# Side-chain changes in an antibody Fv against an LXG domain-containing protein

The target, an LXG domain-containing protein from Ligilactobacillus: MRRVNVNQYLGAINNVLDSTQKMSAKMDPYFNIFRSALNDDEEIEAEDYQATQVSFGEGVKQYQTNLTTLEKAQAPAQLIGVHRNLIAHYREFVKGCEAMNASIDYQDHQVDRKQFDAAEKAQETAMDKVNRSVQKIIRGLHLA

The starting Fv, with heavy chain (HC) and light chain (LC) each numbered sequentially: VH: EVQLQESGPSLVKPSQTLSLTCSVTGDPKLLDAWSWIRKFPGNKLEYMGYISFSGNTQYHPSLKSRISITRDTSKNQYYLQLNSVTTEDTATYYCASYNLDVWGAGTTVTVSS VL: DIVLTQSPATLSVTPGDSVSLSCRASQSIKKFLHWYQQKSHESPRLLIKYAKVLESGIPSRFSGSGSGTDFTLSINSVETEDFGMYFCQQSIGDVLTFGGGTKLEIK

Here is the predicted structure of the unmutated complex.
């Protein structure tokens, strides 16, 4: 059995976590603008649709790259099962982000509220599962 | 609900290193990042920097040569070190969430001989 | 660095008055402007995020408006617990900065 480089594996996990956090922070302003306007039945300005399209487009692309990084990472033998769960949950997160982006009609300045709300919940649920899988990986590597 | 609390010495001598601890309790999310902010006498607020869960940091450029933010994720503790302090570093120091929506109570540090 | 200029520095009012606090940015920060309240011996409290989004738990007498460089925090019918310092903060620049503050005090 070929030995897995634990440092390379942790590096891949840390890169995915860090880029996810940074991208989420960059997207958060636009999410809050849309969530607030939807809650208050307010119109969303054309410049906010344009800025959100750029931000969410970049976000989805980054999250898809992160998923590929997880899929290519070589987990230690004792963690292969947990790592597969991490991949599955991160894929759910990416799908939630894609669904939220698709809920916004950037051309006609309309939002499918039902799809937007469902996508938000899907992202939250998936990220909770990602967090739990990462905690299991950290414990399995005895990183205290 | 996340809670933050700063701890450390209230008095530090000039040229020494100021060391503070931020303890995070409640149910913090794994991907959270944590910030340090200080308030000078005269009510001026300065953002000092942050640390992410993965240990990546970003510092205010004016502090970059003297500041270090580190973490112990097993303890949910985040640390500020500010080297070579002067009386102008006298301030109330806060830790806060990355988006600055949750703040600690603050700890006042006096730099004096 | 993006400079945030708050005016007035001090605003003296009677409870029940309606007031507006100004924050002006040295360059466009779009809607990436946030408002905080800080009472004596307390930590800052987020009131308004992204120029106009009211933070959960904040009374509806607080509201925010503006975009670009000119922003306003409004308090409709000031209550006695509202006296204290008010700060704006921008989050679009590489370096996060705060305004110099407005002190809201009893007349």
């Amino acid at each position: 059995m070929r030995r897995v480089n634990v440092n390379q594996y942790l590096g891949a996990i840390n890169n995915v976590l860090d880029s996810t956090q940074k991208m989420s922070a960059k997207m958060d302003p636009y999410f809050n603008i849309f969530r607030s306007a939807l809650n208050d039945d307010e119109e969303i300005e054309a410049e906010d649709y344009q800025a959100t399209q750029v931000s969410f487009g970049e976000g989805v692309k980054q999250y898809q790259t992160n998923l590929t990084t997880l899929e290519k990472a070589q987990a230690p033998a004792q963690l292969i099962g947990v790592h597969r769960n991490l991949i599955a949950h991160y894929r759910e997160f990416v799908k939630g982000c894609e669904a939220m982006n698709a809920s916004i009609d950037y051309q006609d300045h309309q939002v499918d509220r039902k799809q937007f709300d469902a996508a938000e919940k899907a992202q939250e649920t998936a990220m909770d599962k990602v967090n739990r899988s990462v905690q299991k990986i950290i414990r399995g590597l005895h990183l205290a | 609900e996340v809670q933050l609390q700063e701890s450390g010495p209230s008095l530090v001598k000039p040229s020494q290193t100021l060391s503070l601890t931020c303890s995070v309790t409640g149910d913090p999310k794994l991907l959270d990042a944590w910030s340090w902010i200080r308030k000078f006498p005269g009510n001026k607020l300065e953002y000092m920097g942050y640390i992410s869960f993965s240990g990546n940091t970003q510092y205010h450029p004016s502090l970059k040569s003297r500041i270090s933010i580190t973490r112990d994720t097993s303890k949910n503790q985040y640390y500020l070190q500010l080297n070579s302090v002067t009386t102008e570093d006298t301030a109330t120091y806060y830790c806060a969430s990355y988006n600055l929506d949750v703040w600690g109570a603050g700890t006042t540090v006096t730099v004096s001989s | 660095d993006i400079v945030l200029t708050q005016s007035p520095a001090t605003l003296s009012v009677t409870p029940g008055d309606s007031v507006s606090l100004s924050c002006r940015a040295s360059q466009s920060i779009k809607k990436f402007l946030h408002w905080y309240q800080q009472k004596s011996h307390e930590s800052p409290r987020l009131l308004i995020k992204y120029a106009k989004v009211l933070e959960s738990g904040i009374p509806s007498r607080f509201s925010g408006s503006g975009s670009g460089t000119d922003f306003t925090l409004s308090i409709n019918s000031v209550e006695t617990e509202d006296f204290g310092m008010y700060f704006c903060q921008q989050s679009i620049g590489d370096v996060l900065t705060f305004g110099g503050g407005t002190k809201l005090e009893i007349k």

All structures and binding outcomes here were predicted computationally, and none was measured in an experiment.

## Variant 1

HC Asp32Gly + HC Asn56Tyr + LC Phe32Arg was predicted to weaken binding greatly relative to the starting design, the initial reference. Originally, the HC Asp32 backbone hydrogen-bonded to target Gln21, HC Asn56 hydrogen-bonded to target Asp18, and LC Phe32 lay against target Pro29. The variant could not be placed reliably. A more flexible loop, a bulkier partner for the aspartate or a charge beside the nonpolar proline could each have contributed.

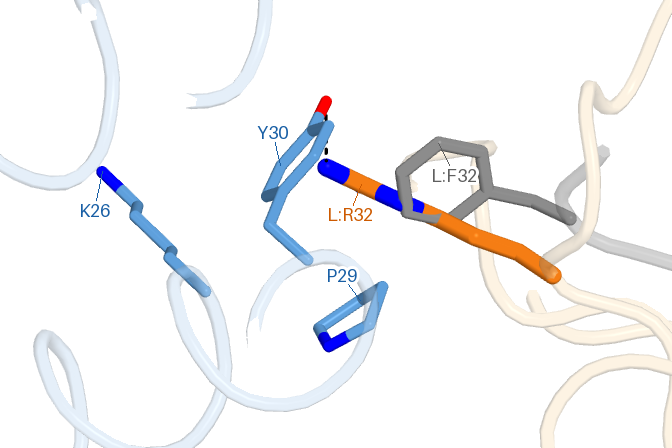
LC Phe32Arg near target Lys26, Pro29 and Tyr30, with the old side chain gray, the new one orange and target residues blue. The close-ups each come from a single predicted structure, whose polar contacts are dashed; the discussion ignores those that don't recur across predictions.

## Variant 2

LC Lys31Thr + LC Phe32Ile was far inferior by the score. In the reference, these neighbors in CDR-L1 supplied salt bridges to target Glu45 and Asp48 and packing against target Pro29, respectively. No dependable pose emerged. Threonine cannot form salt bridges, which offered one explanation, although isoleucine might also have fitted the proline poorly.

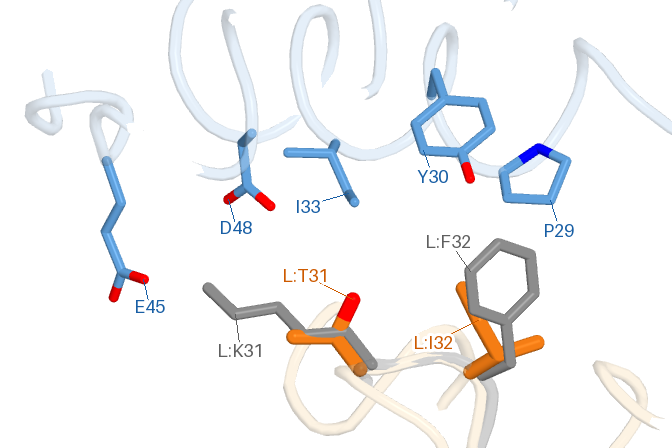
LC Lys31Thr + LC Phe32Ile, superimposed on the earlier pose, near target Pro29, Glu45 and Asp48.

## Variant 3

With HC Leu30His + HC Asn56Lys, binding was predicted to weaken. HC Leu30, in CDR-H1, had rested on target Asn131, Val134 and Gln135, while HC Asn56, in CDR-H2, engaged target Asp18. Lysine could in principle pair with that aspartate, but the variant's placement was too uncertain to show it. The more polar histidine may also have suited the target valine less well.

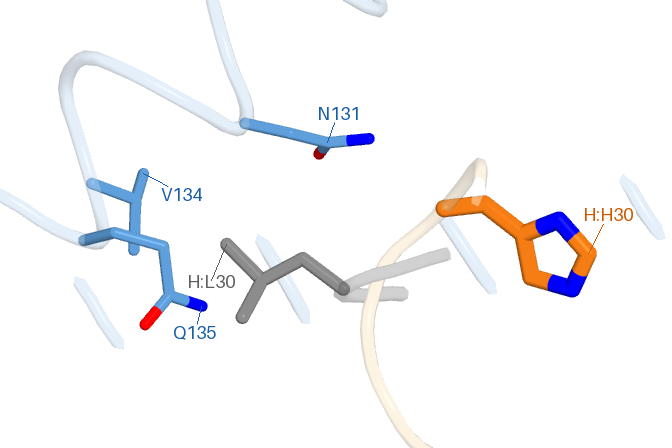
HC Leu30His beside target Asn131, Val134 and Gln135.

## Variant 4

HC Leu30Val + HC Ala33Arg proved far superior by the score and became the reference. HC Val30 gave up the leucine's contact with target Gln135, kept Asn131 and Val134, and added packing on Leu17 and a backbone hydrogen bond to Asn131. HC Arg33 packed against and hydrogen-bonded to target Gln21, which alanine had only grazed. HC Leu31 also reached target Thr20. The shorter valine may have let the loop settle closer to the target helices, though the two changes were not tested separately.

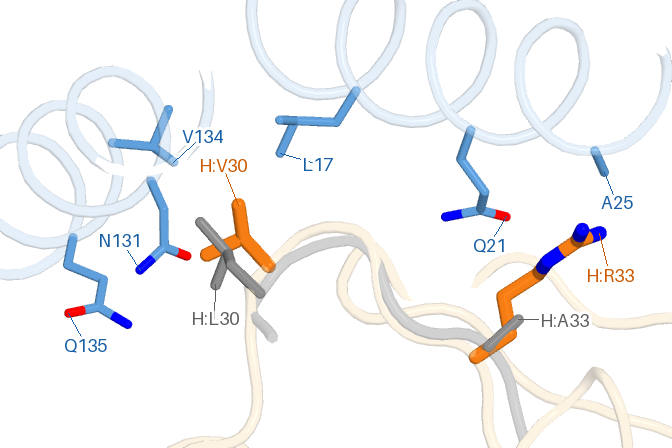
HC Leu30Val + HC Ala33Arg with target Leu17, Gln21, Asn131 and Val134.

## Variant 5

A large weakening of binding was predicted for HC Leu31Tyr + HC Asp32Tyr. HC Leu31 had occupied a largely nonpolar patch of target Leu17, Thr20 and Met127, whereas HC Asp32 no longer held a steady contact. The variant had no trustworthy pose. Burial of a hydroxyl group, or crowding of the loop by adjacent rings, might have been responsible.

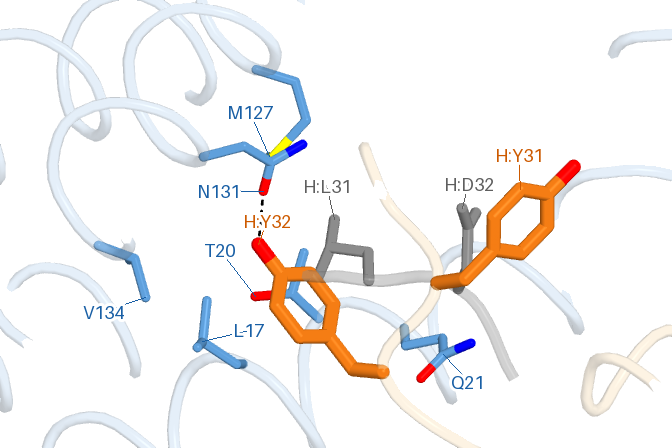
HC Leu31Tyr + HC Asp32Tyr near target Leu17, Thr20, Gln21 and Met127.

## Variant 6

HC Val30Asp + LC Lys31Asp was markedly inferior by the score. It put one carboxylate where valine had met target Leu17 and Val134, and another where lysine had paired with target Asp48. Although the resulting pose was unreliable, charge burial and like-charge repulsion were both plausible penalties.

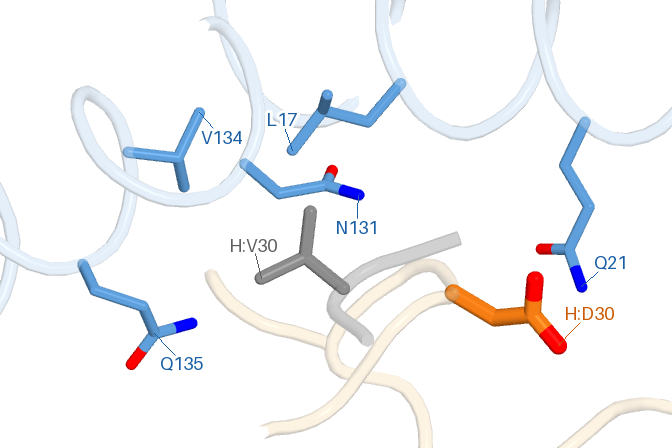
HC Val30Asp near target Leu17, Asn131 and Val134.

## Variant 7

HC Pro28Asp + HC Lys29Ile + LC Val53Ile was predicted to weaken binding sharply. HC Pro28 had only brushed target Gln135, HC Lys29 had leaned on target Asn131, and LC Val53 had packed against target Ser36. These modest contacts did little to explain why no convincing pose was found. Losing the proline's constraint on CDR-H1 was one possibility.

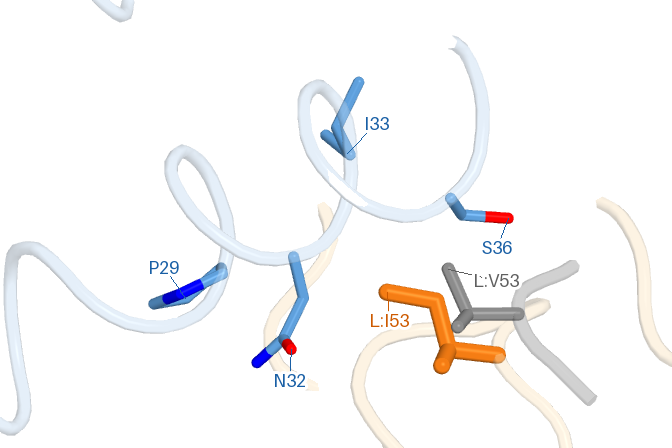
LC Val53Ile near target Asn32, Ile33 and Ser36.

## Variant 8

By the score, HC Val30Ala + HC Ser52Gly fell far below the reference. Alanine packed only on target Gln135, losing the valine's contacts with Leu17, Asn131 and Val134, including the backbone hydrogen bond. Glycine lost the serine's light touch on target Asp18 and Gln21. HC Leu31 traded target Thr20 and Met127 for Asn131, HC Lys29 left Asn131, and HC Phe53 gained target Asn14 and Val134. This rearrangement suggested that alanine was too small to hold the loop in place, though the glycine may have contributed.

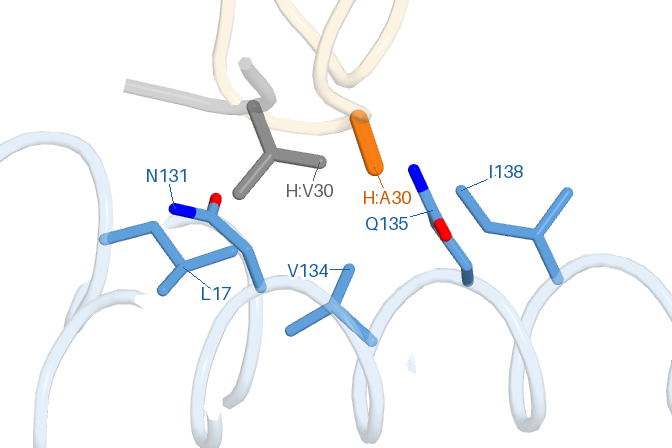
HC Val30Ala with target Leu17, Asn131, Val134 and Gln135.

## Variant 9

HC Leu31Phe + LC Phe32Met was predicted to strengthen binding, and both changes were carried forward. HC Phe31 retained target Leu17, Thr20 and Met127 and extended to Val130. LC Met32 covered target Pro29, as phenylalanine had. The new contact pointed to fuller filling of the nonpolar patch, but the methionine's share could not be separated.

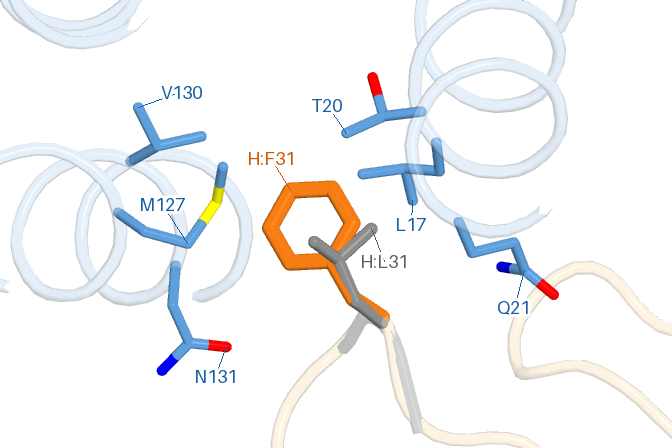
HC Leu31Phe among target Leu17, Thr20, Met127 and Val130.

## Variant 10

HC Lys29Arg + HC Phe31Gln + HC Ser54Asn came out far inferior by the score. Besides exchanging one basic residue for another beside target Asn131, it replaced the ring in the nonpolar patch with an amide and enlarged the serine that had touched target Asn14 and hydrogen-bonded to Asp18. The pose was left uncertain. Lost hydrophobic packing seemed a likely cause, possibly compounded by disturbed hydrogen bonding.

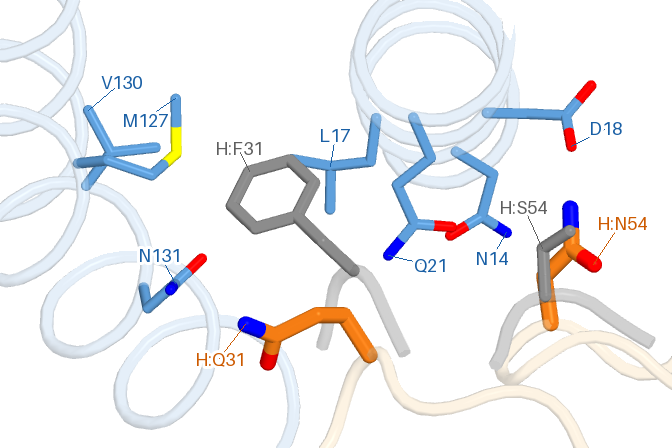
HC Phe31Gln + HC Ser54Asn near target Asn14, Leu17, Asp18 and Met127.

## Variant 11

For HC Pro28Ser + HC Phe31Trp, the prediction was weaker binding. Tryptophan kept target Leu17, Met127 and Val130, lost Thr20, and reached Gln21 and Asn131. The serine grazed target Asn131, where proline had grazed Gln135. Meanwhile, HC Val30 stopped packing on Asn131, and HC Ser52 lost a hydrogen bond to target Asp18. The larger ring may have displaced its neighbors, or the loop may have needed its proline.

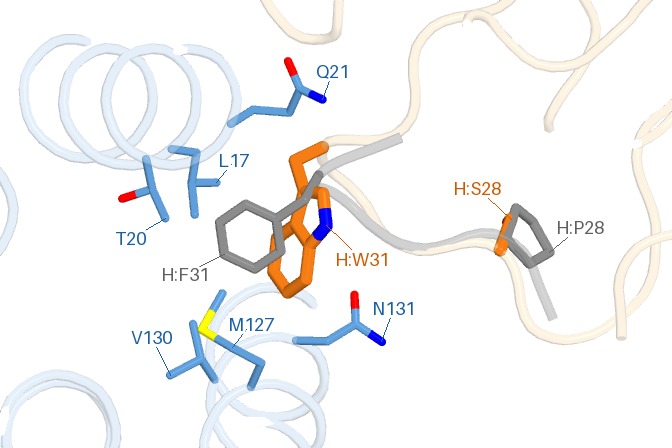
HC Pro28Ser + HC Phe31Trp near target Leu17, Gln21, Met127 and Asn131.

## Variant 12

HC Lys29Ser + HC Arg33Ala + LC Gly93Thr was superior by the score and replaced the reference. HC Ser29 made only marginal contact with target Asn131, and restoring HC Ala33 removed the arginine's packing and hydrogen bond with target Gln21. LC residue 93, in CDR-L3, had no steady target contact before or after. The contacts did not account for the gain, but the arginine was evidently dispensable in this setting.

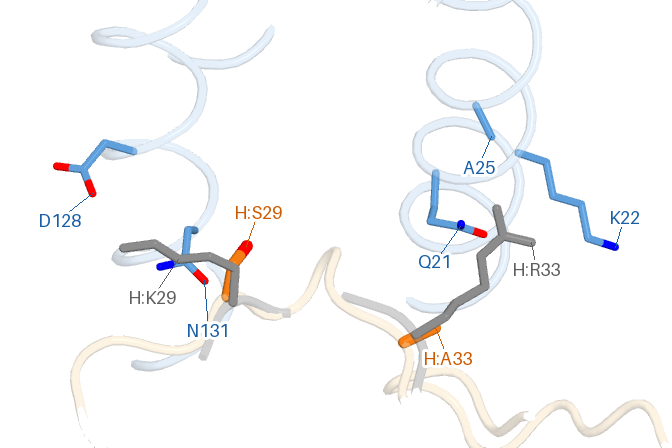
HC Lys29Ser + HC Arg33Ala near target Gln21, Asp128 and Asn131.

## Variant 13

HC Ser29Asp + LC Lys31Leu was predicted to weaken binding. The aspartate packed on target Asn131 more fully than serine had, and LC Lys52 gained contact with target Ile33. Leucine, however, merely skimmed target Tyr30, Ile33 and Asp48, replacing the salt bridge to Asp48. That lost ion pair probably mattered, since every variant lacking LC Lys31 had fared worse, although each carried another change.

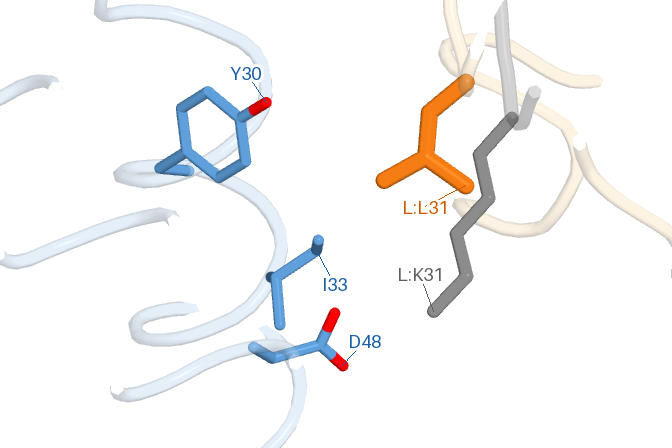
LC Lys31Leu near target Tyr30, Ile33 and Asp48.

## Variant 14

HC Ser29Leu + HC Val30Thr + LC Tyr50Asp was greatly inferior by the score. HC Ser29 had been peripheral, but HC Val30 had met target Leu17 and Val134, and LC Tyr50 had hydrogen-bonded to target Asp28 while packing on it, Pro29 and Asn32. No credible pose was obtained. Threonine's hydroxyl may have been unwelcome among nonpolar groups, and the new aspartate may have repelled target Asp28.

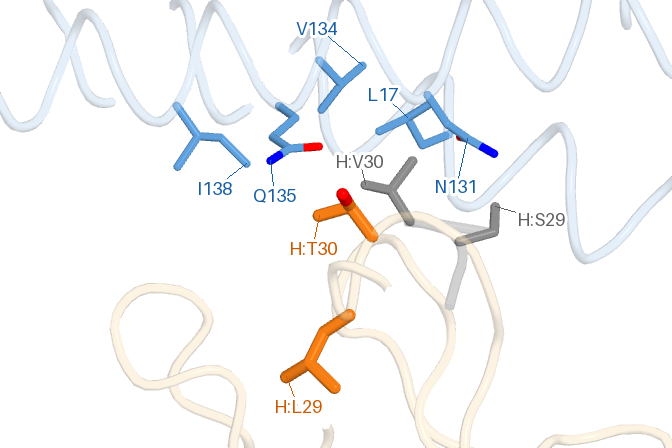
HC Ser29Leu + HC Val30Thr near target Leu17, Asn131 and Val134.

## What the target favors

Variant 12 was the best design overall, far superior to the start by the score and with a confidently modelled interface. It carried HC Lys29Ser + HC Leu30Val + HC Leu31Phe + LC Phe32Met + LC Gly93Thr.

Its sequence was: VH: EVQLQESGPSLVKPSQTLSLTCSVTGDPSVFDAWSWIRKFPGNKLEYMGYISFSGNTQYHPSLKSRISITRDTSKNQYYLQLNSVTTEDTATYYCASYNLDVWGAGTTVTVSS VL: DIVLTQSPATLSVTPGDSVSLSCRASQSIKKMLHWYQQKSHESPRLLIKYAKVLESGIPSRFSGSGSGTDFTLSINSVETEDFGMYFCQQSITDVLTFGGGTKLEIK

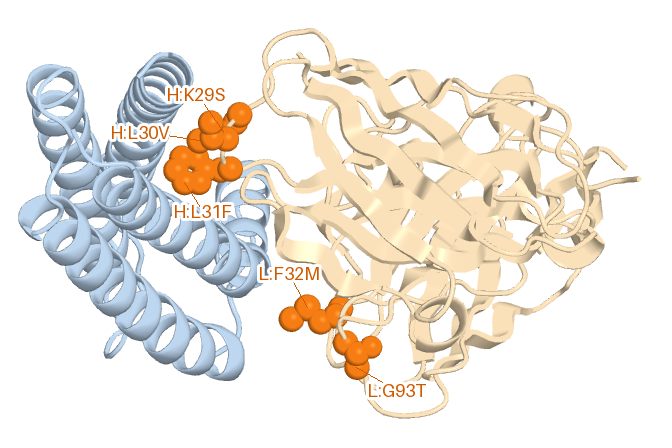
The final complex, with the target pale blue, the binder pale orange and side chains differing from the start as orange spheres.

The predictions favored well-fitted nonpolar side chains on the target's helical patch of Leu17, Met127, Val130, Val134 and Ile138: compact valine at HC 30, phenylalanine at HC 31 and the unvaried HC Phe53. Beside that patch, small hydrogen-bond donors at HC Ser52, Ser54 and Asn56 served target Asp18. On the light chain, the preferred arrangement was a positive charge at LC 31 for target Asp48, methionine or phenylalanine at LC 32 over Pro29, LC Tyr50 against Asp28, and LC Lys49 and Val53 at Asn32. HC Asp27 remained close to the like-charged target Asp128, a possible liability that was never tested.

Because the changes came in combinations, the warnings were inferences. The predictions disfavored polar groups at HC 30 and 31, shrinking HC 30 to alanine, enlarging HC 31 to tryptophan, replacing HC Pro28 or LC Lys31, and placing acidic side chains opposite target Asp28 or Asp48.